# Exploring a minibinder for YajD, swap by swap

The target was the putative HNH nuclease YajD.

Target sequence: MTLKKTCPMCGKVIDYNQKYCEECEKKYEQEKTEKNRYYDKYYRDKEGIEFYNSKEWNRVKKMVKTRDHGLCRLCLMNDKINFVDVVHHIVERKENKELALDPDNCICLCNSCHNYVHAKYKKSKREMQEILRKAMG

Starting binder: SLVKAQIELGRKLYEERKEEAEKGMSEEDAIEKVLSKFVEKEPNSEAVKKFKEYYDKMGPPAVLFLAKHMYPKALAQ

Predicted complex (target, then binder):
Amino acid sequence: MTLKKTCPMCGKVIDYNQKYCEECEKKYEQEKTEKNRYYDKYYRDKEGIEFYNSKEWNRVKKMVKTRDHGLCRLCLMNDKINFVDVVHHIVERKENKELALDPDNCICLCNSCHNYVHAKYKKSKREMQEILRKAMG
Amino acid sequence: SLVKAQIELGRKLYEERKEEAEKGMSEEDAIEKVLSKFVEKEPNSEAVKKFKEYYDKMGPPAVLFLAKHMYPKALAQ
């Protein structure tokens, strides 16, 4: 004789040894997966904040800005004078953290060029990276 | 165009600072002297205003770099 109970989530009659009905079990597993994604994102964001506030990164930023004379190098490649807004990682930090403090992997960009570069990375990343390396000189 | 005017100003800065440096003036003093001349002569030029803004922000070595960058581009026109 199989004992019955109600599903704690929806009230459906289920076997006593089940925690949830089949539908609610799927929902529970989906919520668990989404919670795990949230925690992973939170710690990635925290690690990023710590990196960009670090003494090591601030030293590299200053070195790169001095090397690039405070100019957006992509604009300068086109003979335009625009000031740096961002020190950009040519190989993204999340892709290769060993290059994150390498000045040869960093280039000064204005905000407009930085946005353009990010859009280009979605379609022609390697080609855009080669252009940035040429802009460095 | 502004880009063309900036390239031409860079050429003039390069050449005239070189002339002053050949007379014994330091490169930095030469850049300051020559740029100041263009600021007085053409105060309303957008190219001159831009170079002056850059000079005020970054100083003579950066302006010298920019003049050196622009010079070969002016010769290629």
């Amino acid at each position: 004789m199989t004992l019955k109970k109600t599903c704690p989530m929806c009230g459906k009659v289920i076997d006593y040894n089940q925690k949830y009905c089949e539908e609610c079990e799927k929902k529970y597993e989906q919520e668990k997966t989404e919670k795990n994604r949230y925690y992973d994102k939170y710690y990635r964001d925290k690690e990023g904040i710590e990196f960009y506030n670090s003494k090591e990164w601030n030293r590299v930023k200053k070195m790169v800005k001095t090397r690039d004379h405070g100019l957006c190098r992509l604009c300068l490649m086109n003979d335009k004078i625009n000031f740096v807004d961002v020190v950009h990682h040519i190989v993204e930090r999340k892709e290769n953290k060993e290059l994150a403090l390498d000045p040869d992997n960093c280039i000064c960009l204005c905000n407009s060029c930085h946005n353009y570069v990010h859009a280009k990375y979605k379609k022609s990343k390697r080609e855009m990276q080669e252009i940035l390396r040429k802009a460095m000189g | 165009s502004l880009v063309k005017a900036q390239i031409e100003l860079g050429r003039k800065l390069y050449e005239e600072r070189k002339e002053e440096a050949e007379k014994g003036m330091s490169e930095e003093d030469a850049i300051e002297k020559v740029l100041s001349k263009f600021v007085e002569k053409e105060p309303n030029s957008e190219a001159v205003k831009k170079f002056k803004e850059y000079y005020d922000k970054m100083g003579p070595p950066a302006v010298l770099f920019l003049a050196k960058h622009m010079y070969p581009k002016a010769l290629a026109q």

All structures and effects on binding described here are a prediction model's estimates, presumably sensible but not measured.

## Step 1: F65V

Swapping F65 in the binder's fourth helix for valine made binding far less likely, by the model. The phenylalanine had rested against target H69 and L76, and with valine the binder could not be placed reliably. A short, branched side chain probably could not cover that patch, and the starting design remained the parent sequence.

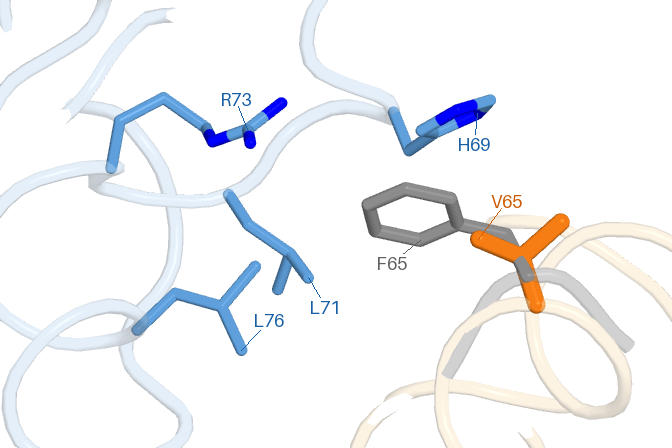
F65V beside target H69, L71, R73 and L76, with the old side chain in gray, the new one in orange and target residues in blue. Only one of the repeated predictions is pictured each time, with dashes for its possible hydrogen bonds; a bond that most other predictions lack is treated as absent in the text.

## Step 2: K50Q

K50Q, in the binder's third helix, came out behind in the prediction and was dropped. Lysine had lain against target I81 and hydrogen-bonded to its backbone, whereas glutamine only grazed it, perhaps for lack of reach. Elsewhere, binder F65 picked up target L71, while binder H69 lost its hydrogen bond to target D79.

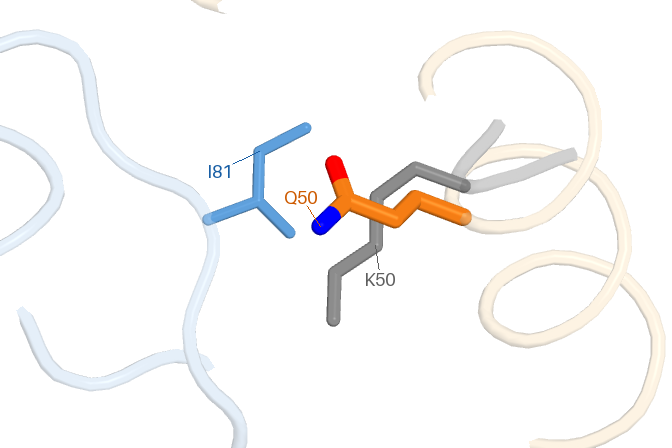
K50Q beside target I81.

## Step 3: Y54E

Y54E, a turn further along, brought a large predicted loss and was discarded. Tyrosine had covered target L71 and F83 while hydrogen-bonding to the backbone of target H69. Glutamate offers neither a ring nor a hydrogen-bond donor, which may explain why no dependable binding arrangement emerged.

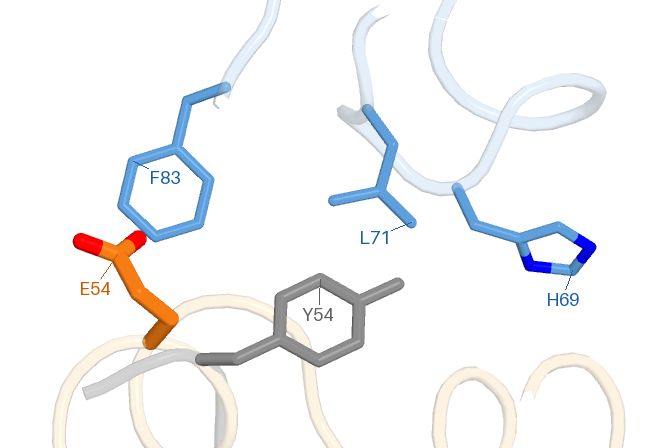
Y54E laid onto the earlier design's pose, with target H69, L71 and F83.

## Step 4: K73D

Reversing a charge in the binder's fourth helix with K73D was expected to reduce affinity sharply. Lysine had leaned on target D79 and formed a salt bridge with it, but aspartate made no lasting contact. The swap presumably turned attraction into repulsion, and the lysine stayed.

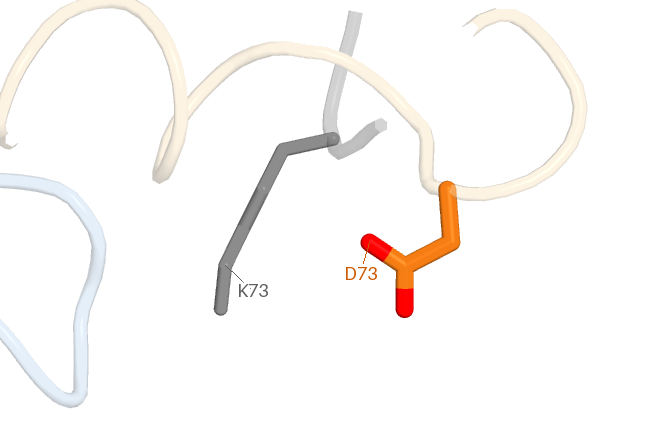
K73D, with the old binder laid onto the new pose.

## Step 5: F65W and M70F

Together, F65W and M70F in the fourth helix were expected to enhance affinity. Tryptophan kept the packing against target H69 and L76 and added a hydrogen bond to that histidine. Phenylalanine settled onto target D79 and I81, which methionine had only brushed.

Other hydrogen bonds shifted: binder Q6 gained one to the backbone of target D79, binder K50 lost its bond to target I81, and binder H69 lost those to target L76 and D79. The larger rings may have filled the interface better, though neither swap can be credited alone. Both entered the parent sequence.

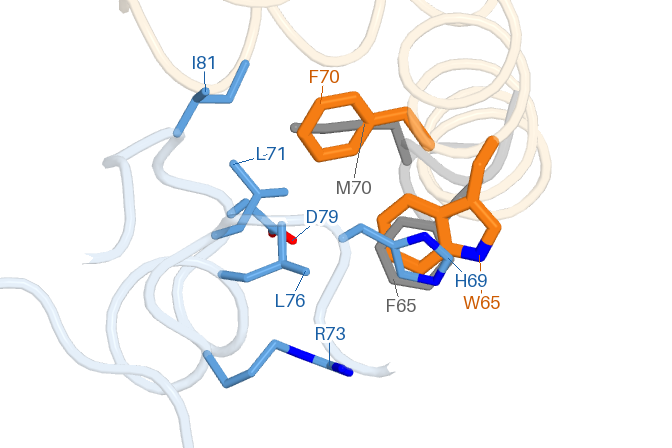
F65W and M70F among target H69, L71, R73, L76, D79 and I81.

## Step 6: M58R

M58R, in the third helix, left predicted binding about the same and was not kept. Arginine preserved methionine's contact with target G70 and added a hydrogen bond to the backbone of target K65. The cost of restraining a flexible, well-hydrated side chain may have offset that bond.

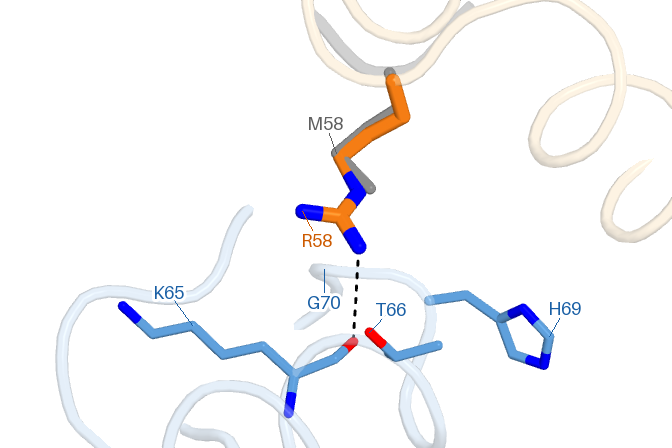
M58R near target K65, T66, H69 and G70.

## Step 7: I7K and W65F

Combining I7K in the first helix with the reversion W65F put the design far behind in the prediction. Lysine replaced isoleucine's packing against target D79 with a salt bridge. Phenylalanine touched target H69, L71 and L76 but lacked tryptophan's hydrogen bond.

Binder H69 regained its bonds to target L76 and D79, while binder Q6 lost its bond to the target backbone. These mixed changes did not explain the size of the loss, and neither swap was retained.

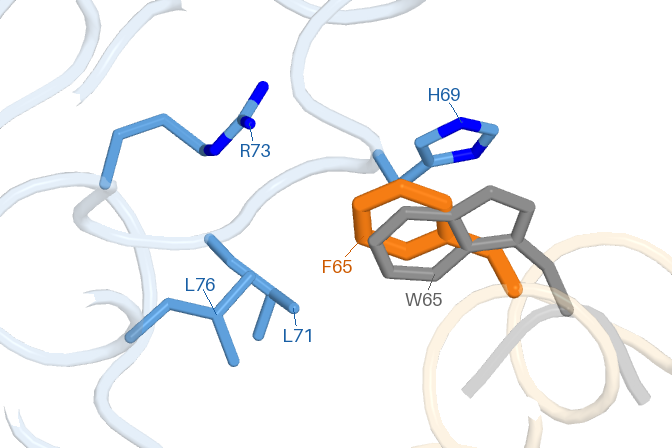
W65F beside target H69, L71, R73 and L76.

## Step 8: E53L and Y54N

With E53L and Y54N in its third helix, the binder was much less likely to bind, by the model. Both original residues had touched target F83, and tyrosine had also engaged target L71 and the backbone of target H69. The variant had no trustworthy placement and was set aside. Step 3 makes the missing tyrosine a plausible cause, though leucine may have contributed.

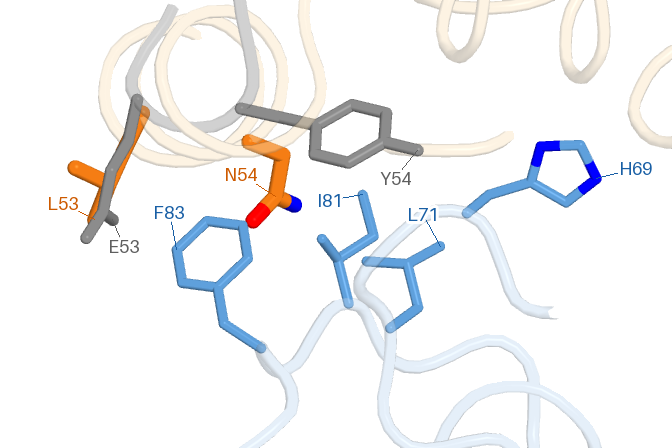
Y54N and E53L laid onto the earlier design's pose, with target H69, L71, I81 and F83.

## Step 9: A62D

A62D, in the fourth helix, produced a predicted gain. Alanine had made no consistent contact, whereas aspartate hydrogen-bonded to target H69. Binder K50 also recovered its bond to the backbone of target I81. A carboxylate is a good partner for a histidine's ring NH, and this one apparently put an idle position to work. The swap joined the parent sequence.

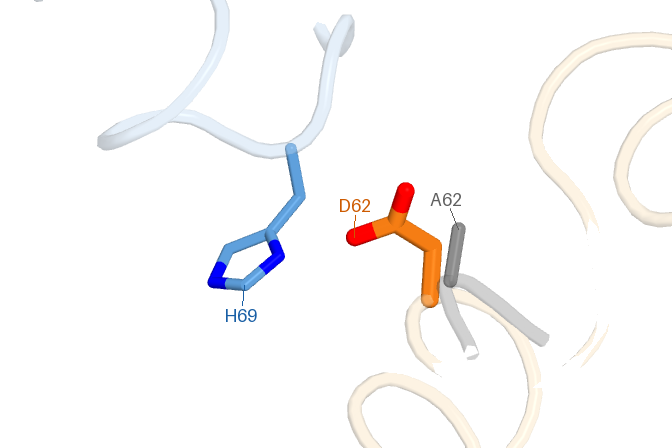
A62D beside target H69.

## Step 10: W65L

A steep predicted loss followed W65L, so the binder kept its tryptophan. Leucine still touched target H69 but gave up the hydrogen bond to it and the packing against target L76. Binder V3 and M58 also slipped off target D79 and G70, respectively, although binder H69 regained its bonds to target L76 and D79. As with valine, hydrophobicity alone seemed a poor substitute for a broad ring.

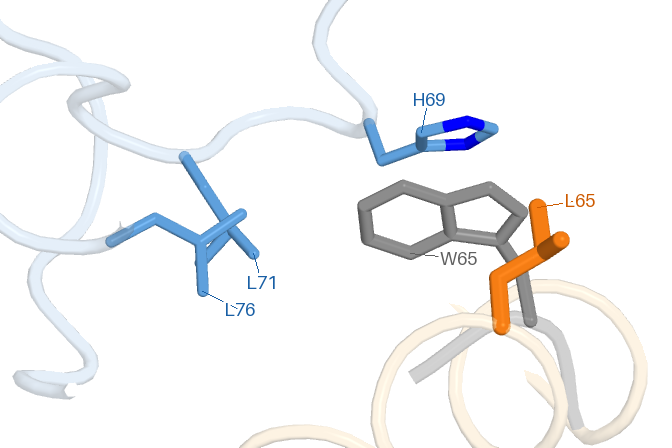
W65L beside target H69, L71 and L76.

## Step 11: E53A and M58R

The third-helix pair E53A and M58R came out roughly level in the prediction and was not adopted. Alanine lost most of glutamate's contact with target F83. Arginine stayed against target G70 but left target H69, which binder D62 now nestled against. Both positions seemed tolerant, though opposing effects could have cancelled.

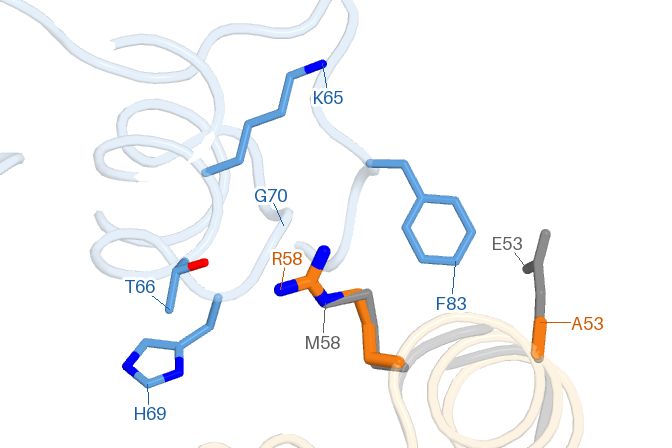
M58R and E53A with target K65, T66, H69, G70 and F83.

## Step 12: Y54N and W65N

Introducing Y54N and W65N together was expected to cut affinity severely. The rings had covered target L71, F83, H69 and L76 between them, and without them the model found no convincing complex. Asparagine can form hydrogen bonds, but it probably offered too little surface and reach. The parent sequence stood.

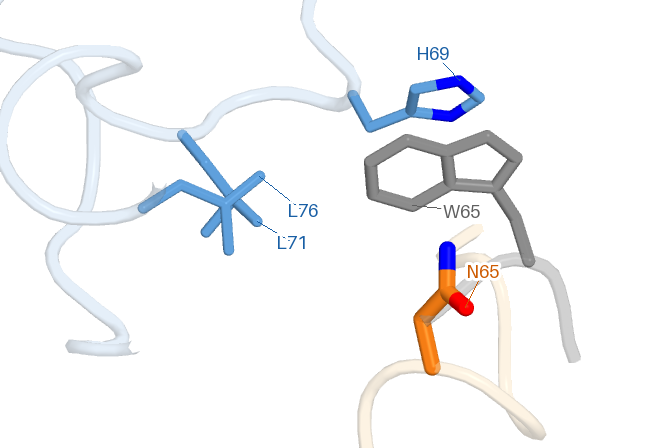
W65N laid onto the earlier design's pose, with target H69, L71 and L76.

## Step 13: K18Q

K18Q, in the binder's first helix, made no appreciable difference to predicted binding. Neither lysine nor glutamine stayed in touch with the target, which likely explains the indifference. The swap was left out.

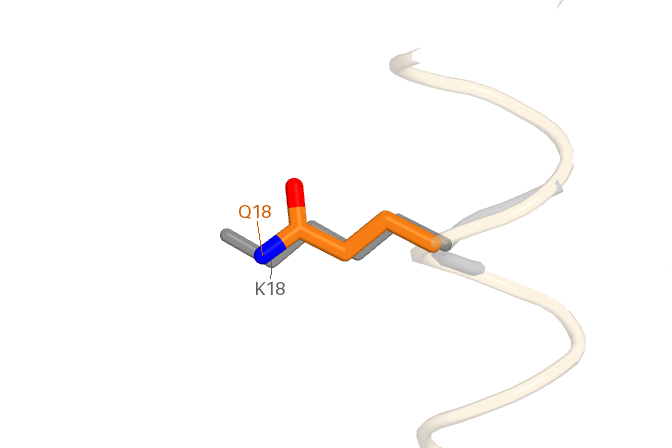
K18Q on the binder.

## Step 14: L66V and F70V

Shortening fourth-helix side chains with L66V and F70V made binding far less likely, by the model. Leucine had pressed against target I81, and phenylalanine against target D79 and I81. With valines, the binder's position became uncertain, perhaps because the hydrophobic cradle around that isoleucine was hollowed out. Their effects could not be separated, and both were dropped.

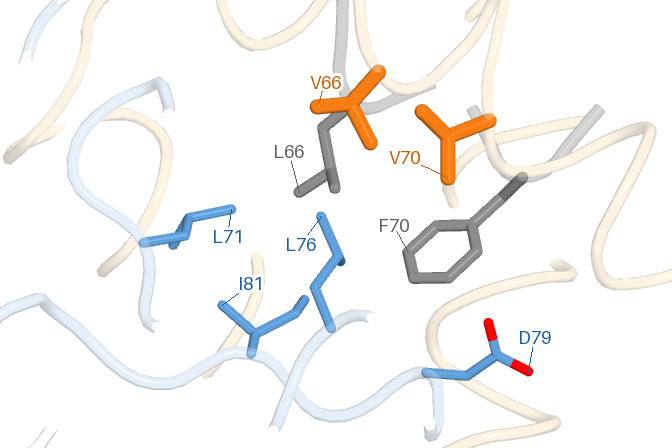
F70V and L66V laid onto the earlier design's pose, with target L71, L76, D79 and I81.

## Step 15: Q6R and E53A

Q6R in the first helix, paired with E53A, fell far behind in the prediction and was rejected. Glutamine had touched target I81 and hydrogen-bonded to the backbone of target D79, while arginine found no stable partner. Alanine again only skimmed target F83. Binder K50 gained a bond to target N82, and binder M58 lost touch with target G70. Since E53A was tolerated in step 11, Q6R was the likelier cause, though it was never tested alone.

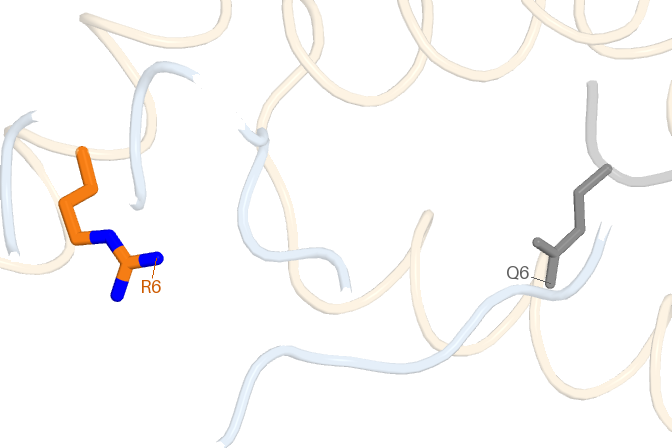
Q6R, with the old binder laid onto the new pose.

## Step 16: K57R

Expected affinity was essentially unchanged by K57R in the third helix. Both side chains lay against target F83, suggesting that either long, positively charged residue could serve. The parent sequence kept its lysine.

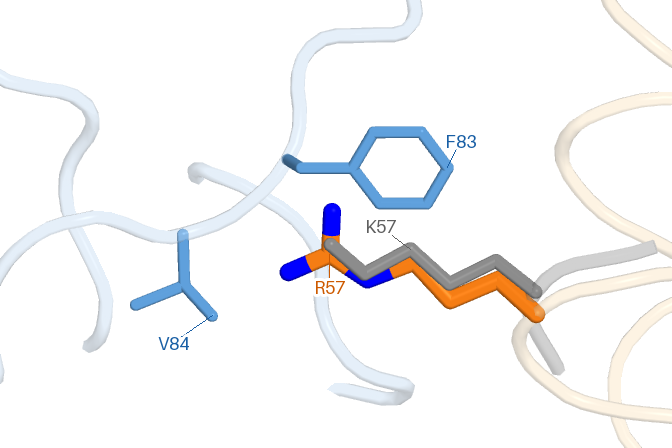
K57R beside target F83 and V84.

## What YajD wants from a binder

The best design carried A62D, F65W and M70F, and came out far ahead of the start in the prediction, with a confidently modelled interface.

Final binder: SLVKAQIELGRKLYEERKEEAEKGMSEEDAIEKVLSKFVEKEPNSEAVKKFKEYYDKMGPPDVLWLAKHFYPKALAQ

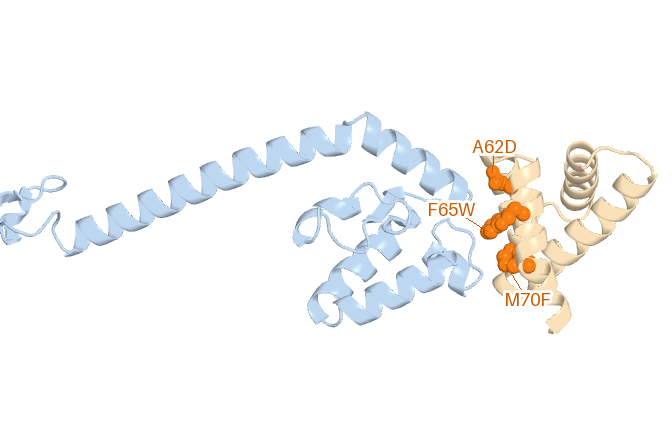
The final complex, with the target in pale blue, the binder in pale orange and side chains that differ from the start as orange spheres.

The predictions favor aromatic rings over the patch formed by target H69, L71, L76 and F83. In the binder, that means tyrosine at 54 and a large ring at 65, preferably tryptophan, so that each combines packing with a hydrogen bond. Aspartate at binder position 62 adds a partner for target H69.

Around target D79 and I81, they favor bulky hydrophobic groups, supplied here by binder I7, F51, L66 and F70, although these were not tested individually. Polar binder residues complete the site: a positive charge at 73 for target D79, lysine at 50 for the backbone of target I81, and probably glutamine at 6 for the backbone of target D79.

Binder positions 18, 53, 57 and 58 appear more forgiving. The predictions argue against replacing the rings at 54 or 65 with smaller side chains, trimming 66 and 70 together, or facing target D79 with a negative charge. A new hydrogen bond or salt bridge did not by itself guarantee a predicted gain, so each is best weighed against the contacts it displaces.